# Nanobody variants against an Actinomycetes glyoxalase

The target was a glyoxalase from Actinomycetes.

Target sequence: MSESDSNIVEVVARVYVEDLNAALPLYQQLSGGGDPHRFGFRDIQLAKIGSFLLIQGADEEVRSHTATIAVRDISLVEAAISEAGGALLEGPTPGPNGPRLIARHPDGNIIEYIQRSNLERS

Starting nanobody: EVQLVESGGGLVQPGRSLTLSCAASGSIDEDDGMGWYRQAPGKQRELVAAIKEEGTYYADSVKGRFTISRDNAKNSIYLQMNSLRPEDTALYYCAREPDYLPFLDYWGQGTQVTVSS

The predicted pose of the binder on its target:
Amino acid sequence: MSESDSNIVEVVARVYVEDLNAALPLYQQLSGGGDPHRFGFRDIQLAKIGSFLLIQGADEEVRSHTATIAVRDISLVEAAISEAGGALLEGPTPGPNGPRLIARHPDGNIIEYIQRSNLERS
Amino acid sequence: EVQLVESGGGLVQPGRSLTLSCAASGSIDEDDGMGWYRQAPGKQRELVAAIKEEGTYYADSVKGRFTISRDNAKNSIYLQMNSLRPEDTALYYCAREPDYLPFLDYWGQGTQVTVSS
């Protein structure tokens, strides 16, 4: 059970597949039968269902990234990675979906982070 | 392959207005973040404005002068630029980033805005 003070909002497991439609039924079942949110980008097809992000058509660089983690404050991630001896591969920078970074953890895992604070309303 | 095509740039005098347009070649998911970057010669590319279903973002240097908007039926976003200043001179790029895949941005070729007397 998550603590109310956790910096983590959502952990999204990235699932690389050859055929999104063929793969979906298992992930729907594991997620309790909910409807996936499907979307696309370039040649990449995606489906989000629960904590799974199914990705068809990812290149080798994208496939090397283990997870996408939404956080409340990306500066806390930056500080923790630096103190632990990891490396920032990209960012932190503002992006169209909010502040973001990509980090290599000291154990070698590459994780993508997005800040899910409220976008400023105009 | 989705293409983003910017238009509306030009040479204008300080204090004038321009509207930039960005058309996408395919349907755009409402959950995608979209935005405008700009890059002046010798400077780093900077996010100027972004729009997502939840709201908008503006860089401090343009707040109150620029307005981003989105027309999902036309697969387009717009940047209304008012009270233009010489420091707004830059190549302006439309960008799209899918949700949950940061740094997988796609940019157009850009449209030049030059603000000069």

All structures and binding effects described here were predicted by computation rather than measured.

## Round 1: p.Gly33Tyr

The CDR1 change p.Gly33Tyr was predicted to be severely damaging. Binder Gly33 had hydrogen-bonded through its backbone to target Asn97, whereas the variant had no reliable pose, probably because the ring did not fit. The starting nanobody remained the template, the running best on which each variant was built.

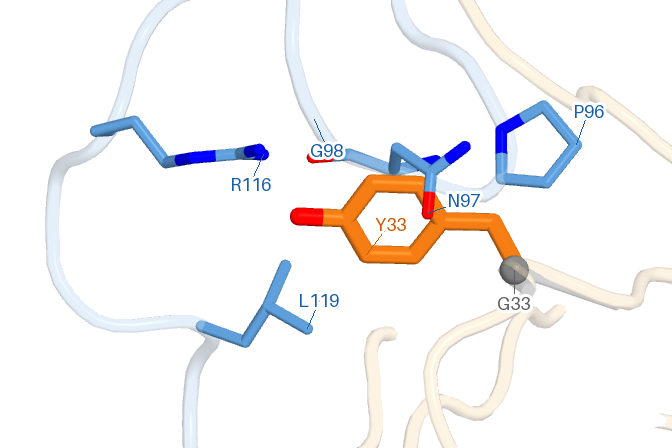
The p.Gly33Tyr variant overlaid on the template pose near target Pro96 and Asn97, with the old residue gray, the new orange and the target blue. Only one of the repeated predictions is pictured each time, with dashes for its possible hydrogen bonds; a bond that most other predictions lack is treated as absent in the text.

## Round 2: p.Gly33Ile

At the same position, p.Gly33Ile was predicted to be highly damaging. No dependable complex emerged. Isoleucine branches right beside the main chain and may have crowded the backbone bond to target Asn97.

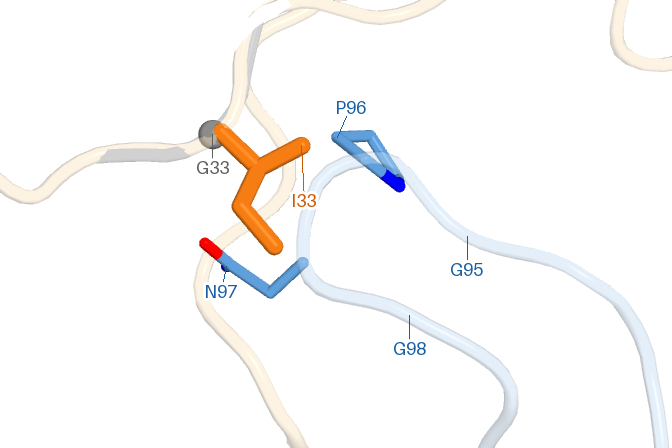
The p.Gly33Ile variant overlaid on the template pose, beside target Gly95 to Gly98.

## Round 3: p.Asp29Tyr + p.Asp32Pro

The prediction for p.Asp29Tyr + p.Asp32Pro, both in CDR1, was severe damage. Binder Asp29 had rested against target Phe39, and Asp32 had grazed target Asn97; the variant could not be placed reliably. Proline may have distorted the loop, but neither change was tested alone.

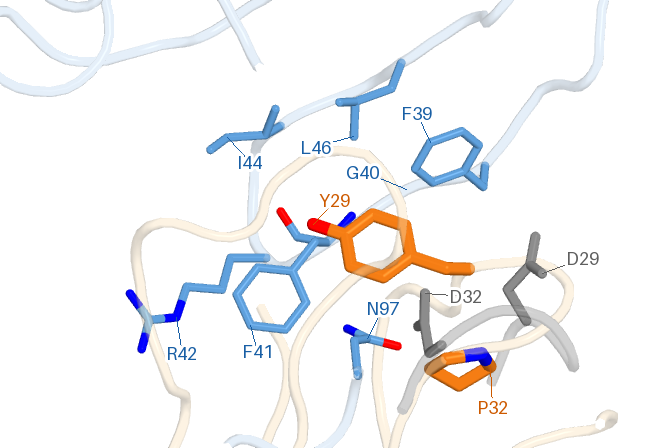
The p.Asp29Tyr + p.Asp32Pro variant overlaid on the template pose, near target Phe39, Phe41 and Asn97.

## Round 4: p.Arg96Gln + p.Asp105Trp

In CDR3, p.Arg96Gln + p.Asp105Trp was predicted to be tolerated, without gain, so the template stayed. Glutamine preserved the packing against target Phe41 but lost a hydrogen bond to the target Gly40 backbone. Tryptophan made only glancing contacts, giving up a salt bridge to target Arg100 and a backbone bond to target Arg42. These polar links appeared dispensable.

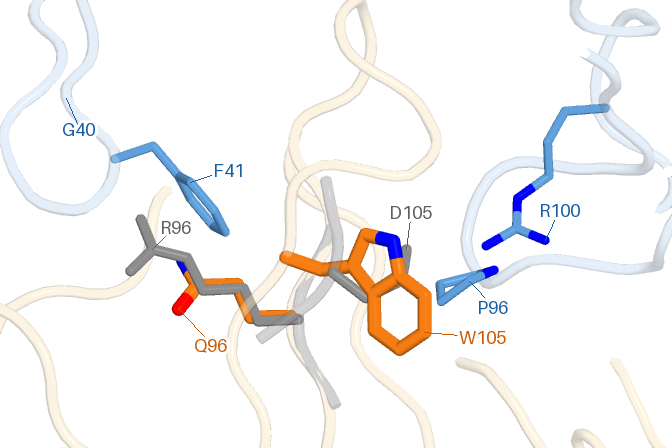
The p.Arg96Gln + p.Asp105Trp changes with target Gly40, Phe41, Pro96 and Arg100.

## Round 5: p.Thr56Asn

The CDR2 change p.Thr56Asn was predicted to be neutral and was not kept. Threonine had hydrogen-bonded to the backbone of target Glu120, while asparagine held no lasting contact. This link near the target's C-terminus seemed to contribute little.

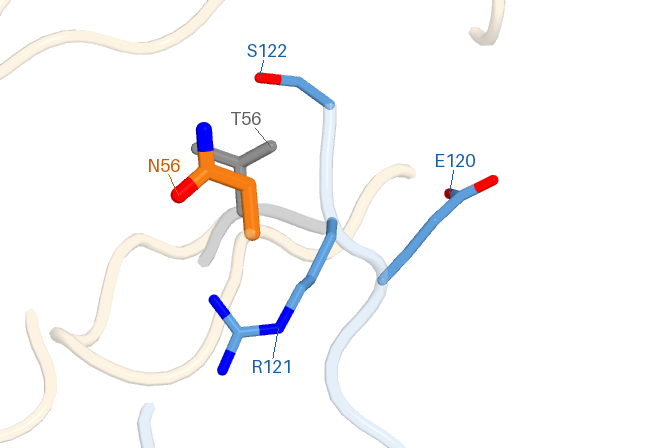
The p.Thr56Asn change beside target Glu120, Arg121 and Ser122.

## Round 6: p.Gly33Leu

Back in CDR1, p.Gly33Leu was predicted to be very damaging. The backbone bond to target Asn97 gave way to an uncertain pose. Aromatic and aliphatic replacements had now fared alike, suggesting a lack of room for bulk.

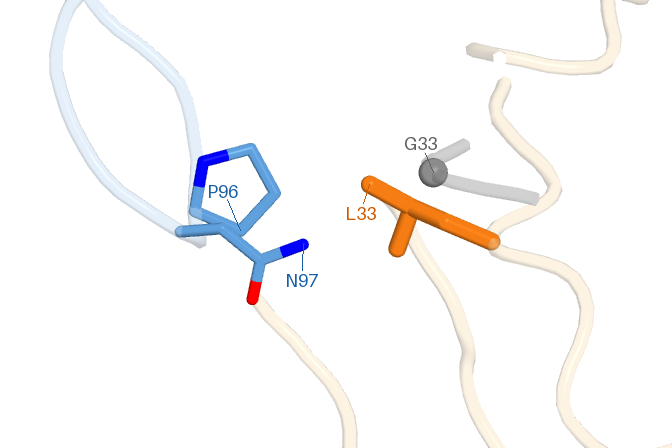
The p.Gly33Leu change with target Pro96 and Asn97.

## Round 7: p.Tyr57Lys + p.Phe103Tyr

Together, p.Tyr57Lys + p.Phe103Tyr were predicted to be severely damaging. In CDR2, Tyr57 had only brushed target Pro94, while Phe103 in CDR3 had packed against target Glu90, Arg100, Leu101 and Ile102. Without a trustworthy pose for the variant, the effects of the new charge and the added hydroxyl could not be separated.

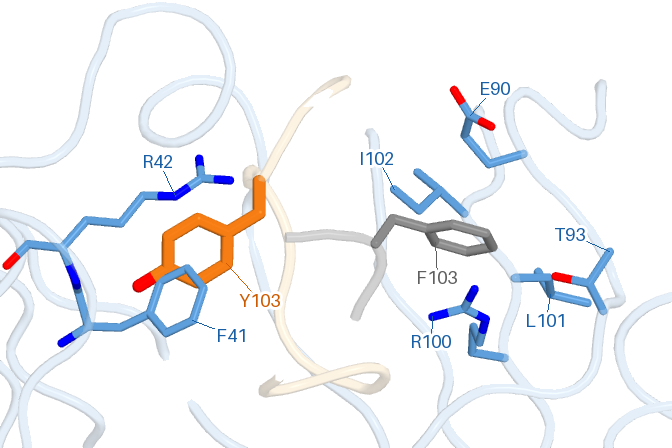
The p.Phe103Tyr change overlaid on the template pose, near target Glu90, Arg100 and Ile102.

## Round 8: p.Tyr100Gln

Predictions rated the CDR3 change p.Tyr100Gln as highly damaging. Binder Tyr100 had lain against target Val12 and Lys48, its backbone bonded to target Thr68. The variant lacked a credible pose, plausibly because a flexible amide could not cover the valine and the lysine's hydrocarbon stem as a ring did.

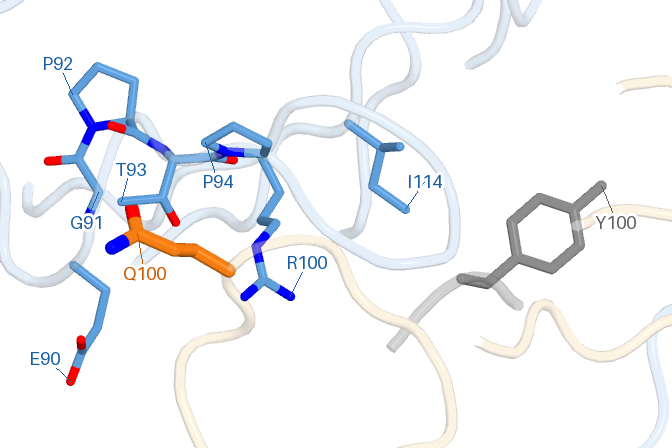
The p.Tyr100Gln variant overlaid on the template pose, with target Glu90, Pro94, Arg100 and Ile114.

## Round 9: p.Asp99Gln + p.Phe103His

The CDR3 pair p.Asp99Gln + p.Phe103His was predicted to be tolerated but no better, and was not adopted. Binder position 99 made only faint contact before and after. Histidine kept phenylalanine's contact with target Ile102, left its other partners, and engaged target His65 and Glu112, hydrogen-bonding to the latter. Neighbouring loop residues gained packing, while binder Glu97 lost a hydrogen bond to target Asn97, so gains and losses may have cancelled.

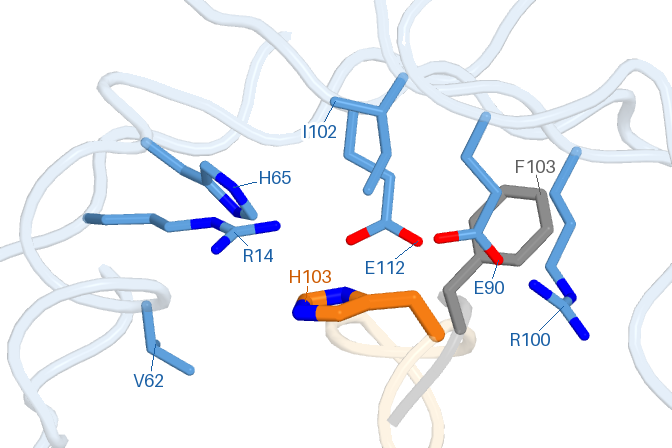
The p.Phe103His change among target His65, Glu90, Ile102 and Glu112.

## Round 10: p.Asp99Glu

On its own, p.Asp99Glu was predicted to be severely damaging. Aspartate had merely skirted target Phe39, Asn97 and Arg116, yet lengthening it by one methylene left no reliable pose. The contacts did not explain this, especially as the similarly sized glutamine had been tolerated in round 9.

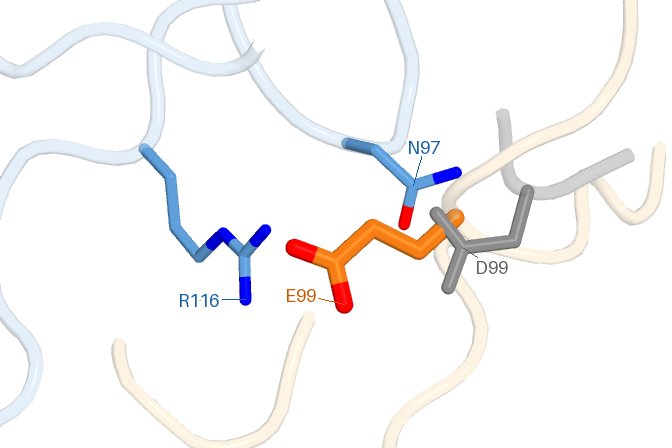
The p.Asp99Glu change near target Asn97 and Arg116.

## Round 11: p.Tyr100Asn

Heavy damage was predicted for p.Tyr100Asn. The ring that had covered target Val12 and Lys48 was gone, and the binder's placement became uncertain. As with glutamine, a polar amide seemed a poor substitute for a broad aromatic surface.

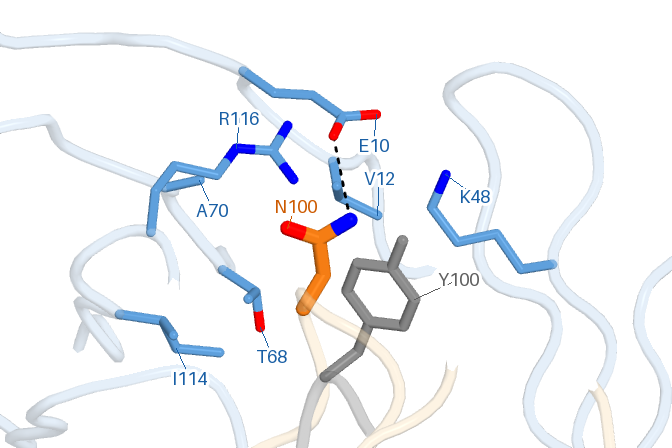
The p.Tyr100Asn change with target Val12, Lys48 and Thr68.

## Round 12: p.Glu97Leu

The CDR3 change p.Glu97Leu was predicted to be very damaging. Glutamate had packed against target Pro96, hydrogen-bonded to target Asn97 and formed a salt bridge with target Arg100. Leucine offered neither charge nor side-chain hydrogen bonds, a likely reason that no convincing complex was modelled.

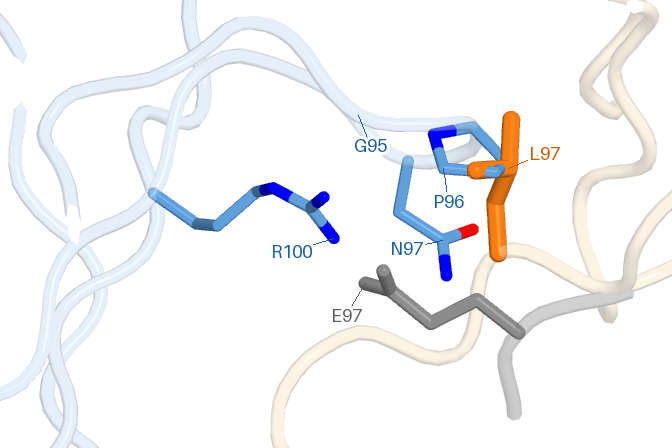
The p.Glu97Leu variant overlaid on the template pose, beside target Pro96, Asn97 and Arg100.

## Round 13: p.Lys52Thr

In CDR2, p.Lys52Thr was predicted to be advantageous, and this variant became the template. Lysine had hydrogen-bonded to target Asn97 and packed against it and target Leu119; threonine only grazed target Pro96 and Asn97. Lost contacts did not explain the gain, although removing a long, charged side chain might have lowered the cost of ordering and desolvating it.

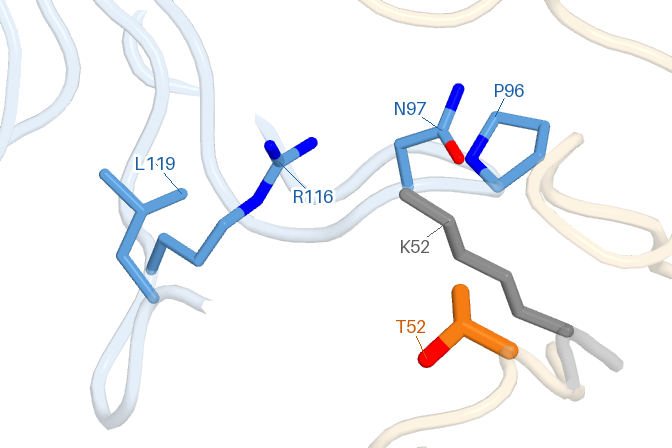
The p.Lys52Thr change with target Pro96, Asn97, Arg116 and Leu119.

## Round 14: p.Phe103Ser + p.Asp105Gln

The CDR3 pair p.Phe103Ser + p.Asp105Gln was predicted to be advantageous, and both changes joined the template. Serine exchanged aromatic packing for backbone and side-chain hydrogen bonds to target Glu112, whose carboxylate suited a hydroxyl donor. Glutamine surrendered the salt bridge to target Arg100, which also lost its bond to binder Tyr37 but gained one to the backbone of binder Pro102. The rearranged polar network may have helped, but neither change could be credited alone.

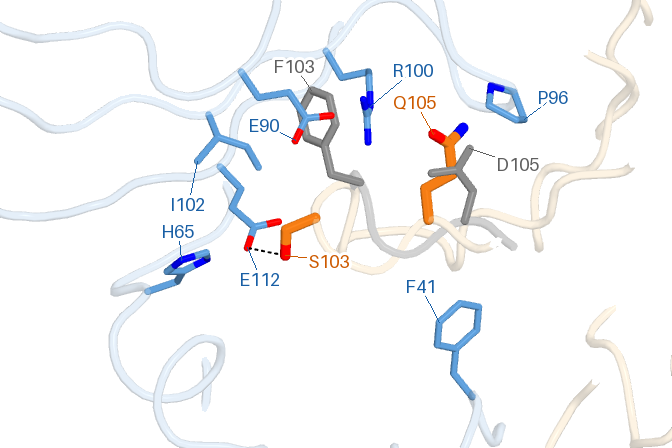
The p.Phe103Ser + p.Asp105Gln changes near target Pro96, Arg100, Ile102 and Glu112.

## Round 15: p.Asp99Gln

Made singly, p.Asp99Gln was predicted to be tolerated, leaving the template as it was. Binder Asp99 by now formed a salt bridge with target Arg116, whereas glutamine scarcely reached target Phe39 and Asn97. The bridge apparently brought little net benefit.

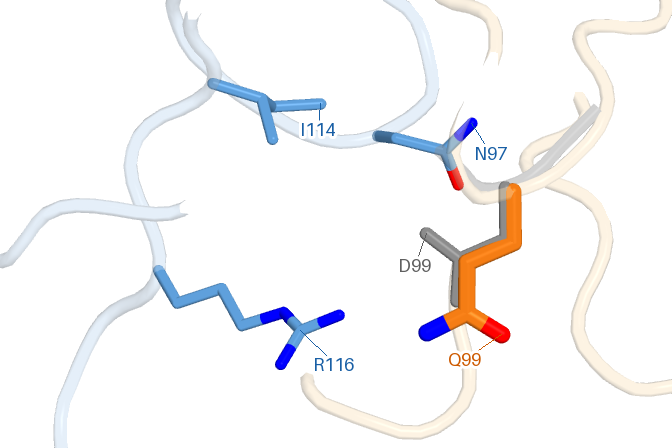
The p.Asp99Gln change with target Asn97, Ile114 and Arg116.

## Round 16: p.Pro102Gly

Within CDR3, p.Pro102Gly was predicted to be damaging and was discarded. Glycine kept the backbone bond to target Arg100 and added one to target Glu112, but lost proline's packing against both and against target Ile114. The ring's surface and rigidity probably mattered more than the extra bond.

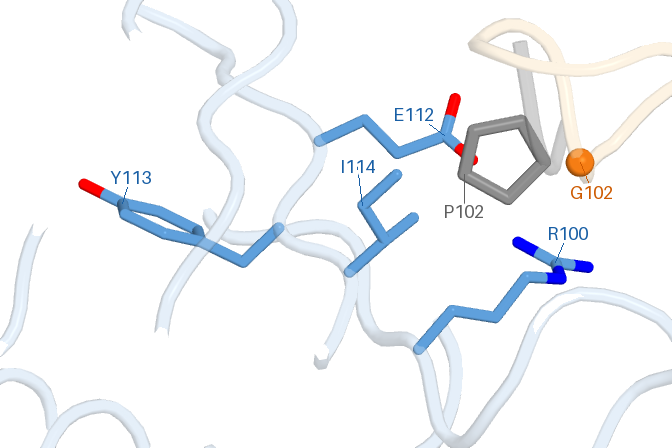
The p.Pro102Gly change beside target Arg100, Glu112 and Ile114.

## Round 17: p.Gly35Ser

No appreciable difference was predicted for p.Gly35Ser in CDR1, and it was not retained. Both residues lay at the fringe of target Pro96. Added packing elsewhere may have offset the loss of backbone bonds from binder Gly33 and Glu97 to target Asn97.

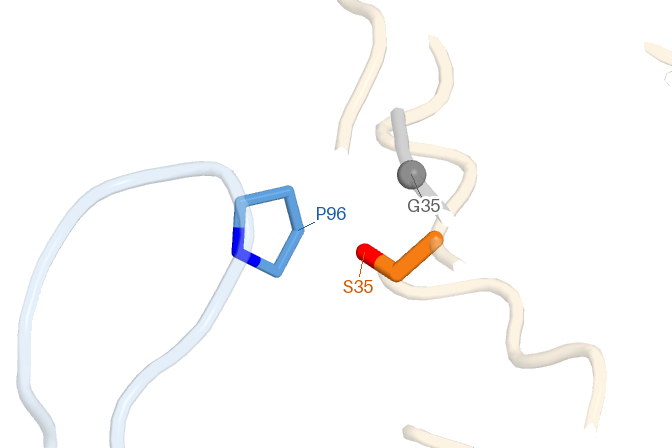
The p.Gly35Ser change next to target Pro96.

## Round 18: p.Asp32Ser

The CDR1 change p.Asp32Ser was predicted to be advantageous and entered the template. Aspartate had only brushed target Phe39 and Asn97, while serine settled against target Phe41. A small, neutral residue was presumably easier to bury beside this aromatic patch than a carboxylate.

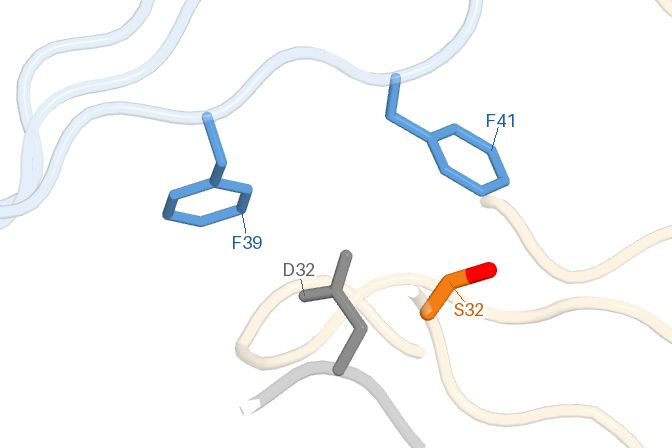
The p.Asp32Ser change with target Phe39 and Phe41.

## Round 19: p.Glu97Asp + p.Tyr100Phe

In combination, p.Glu97Asp + p.Tyr100Phe were predicted to be severely damaging and were dropped. The shorter acid lost the salt bridge to target Arg100. Phenylalanine kept the contacts with target Val12, Lys48 and Thr68 but not Leu53, and binder Pro98 lost its backbone bond to target Asn97. Insufficient reach at binder position 97 was a plausible cause, though the pairing left this unresolved.

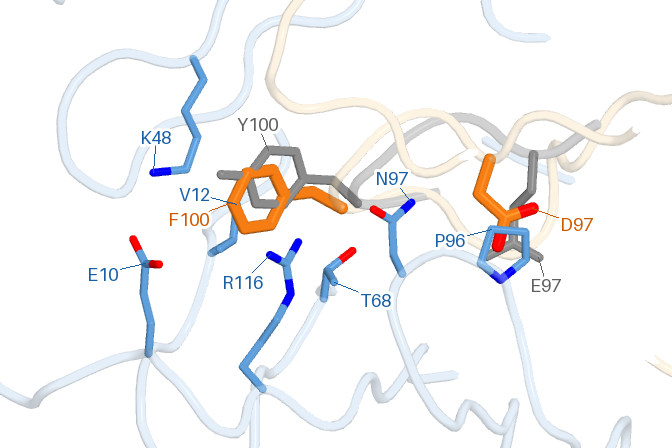
The p.Glu97Asp + p.Tyr100Phe changes among target Val12, Lys48, Thr68, Pro96 and Asn97.

## The resulting design and the target's preferences

The best design came from round 18 and carried p.Asp32Ser + p.Lys52Thr + p.Phe103Ser + p.Asp105Gln. It was predicted to be far better than the start, with a confidently modelled interface.

Final nanobody: EVQLVESGGGLVQPGRSLTLSCAASGSIDEDSGMGWYRQAPGKQRELVAAITEEGTYYADSVKGRFTISRDNAKNSIYLQMNSLRPEDTALYYCAREPDYLPSLQYWGQGTQVTVSS

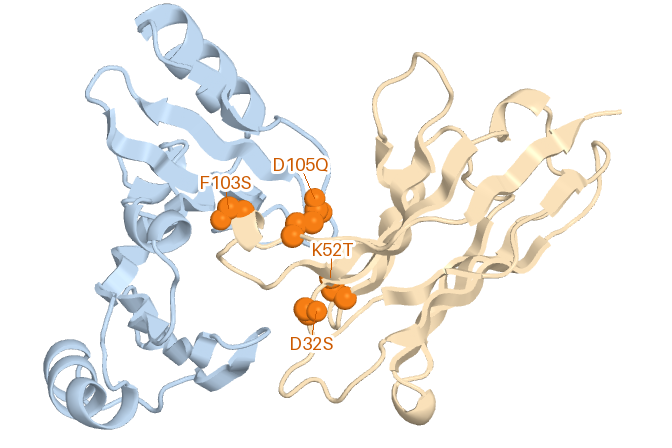
The whole final complex, with the target pale blue, the binder pale orange and side chains differing from the start as orange spheres.

The predictions favored an interface carried mainly by CDR3. There, Glu97 supplied an acid long enough to reach target Arg100, Tyr100 a ring against target Val12, Lys48 and Leu53, and Pro102 a rigid surface against target Arg100, Glu112 and Ile114. Binder Leu101 and Leu104 added nonpolar packing, and framework Tyr37 and Leu47 met the target's Pro94–Pro96 loop, although none of these was varied.

Around this core, the predictions favored small, uncharged binder residues: Gly33 and Thr52 near target Asn97, Ser32 against target Phe41 and, in company with Gln105, Ser103 bonding to target Glu112. They disfavored bulk at binder position 33, leucine at 97, glutamate at 99, amides at 100 and glycine at 102.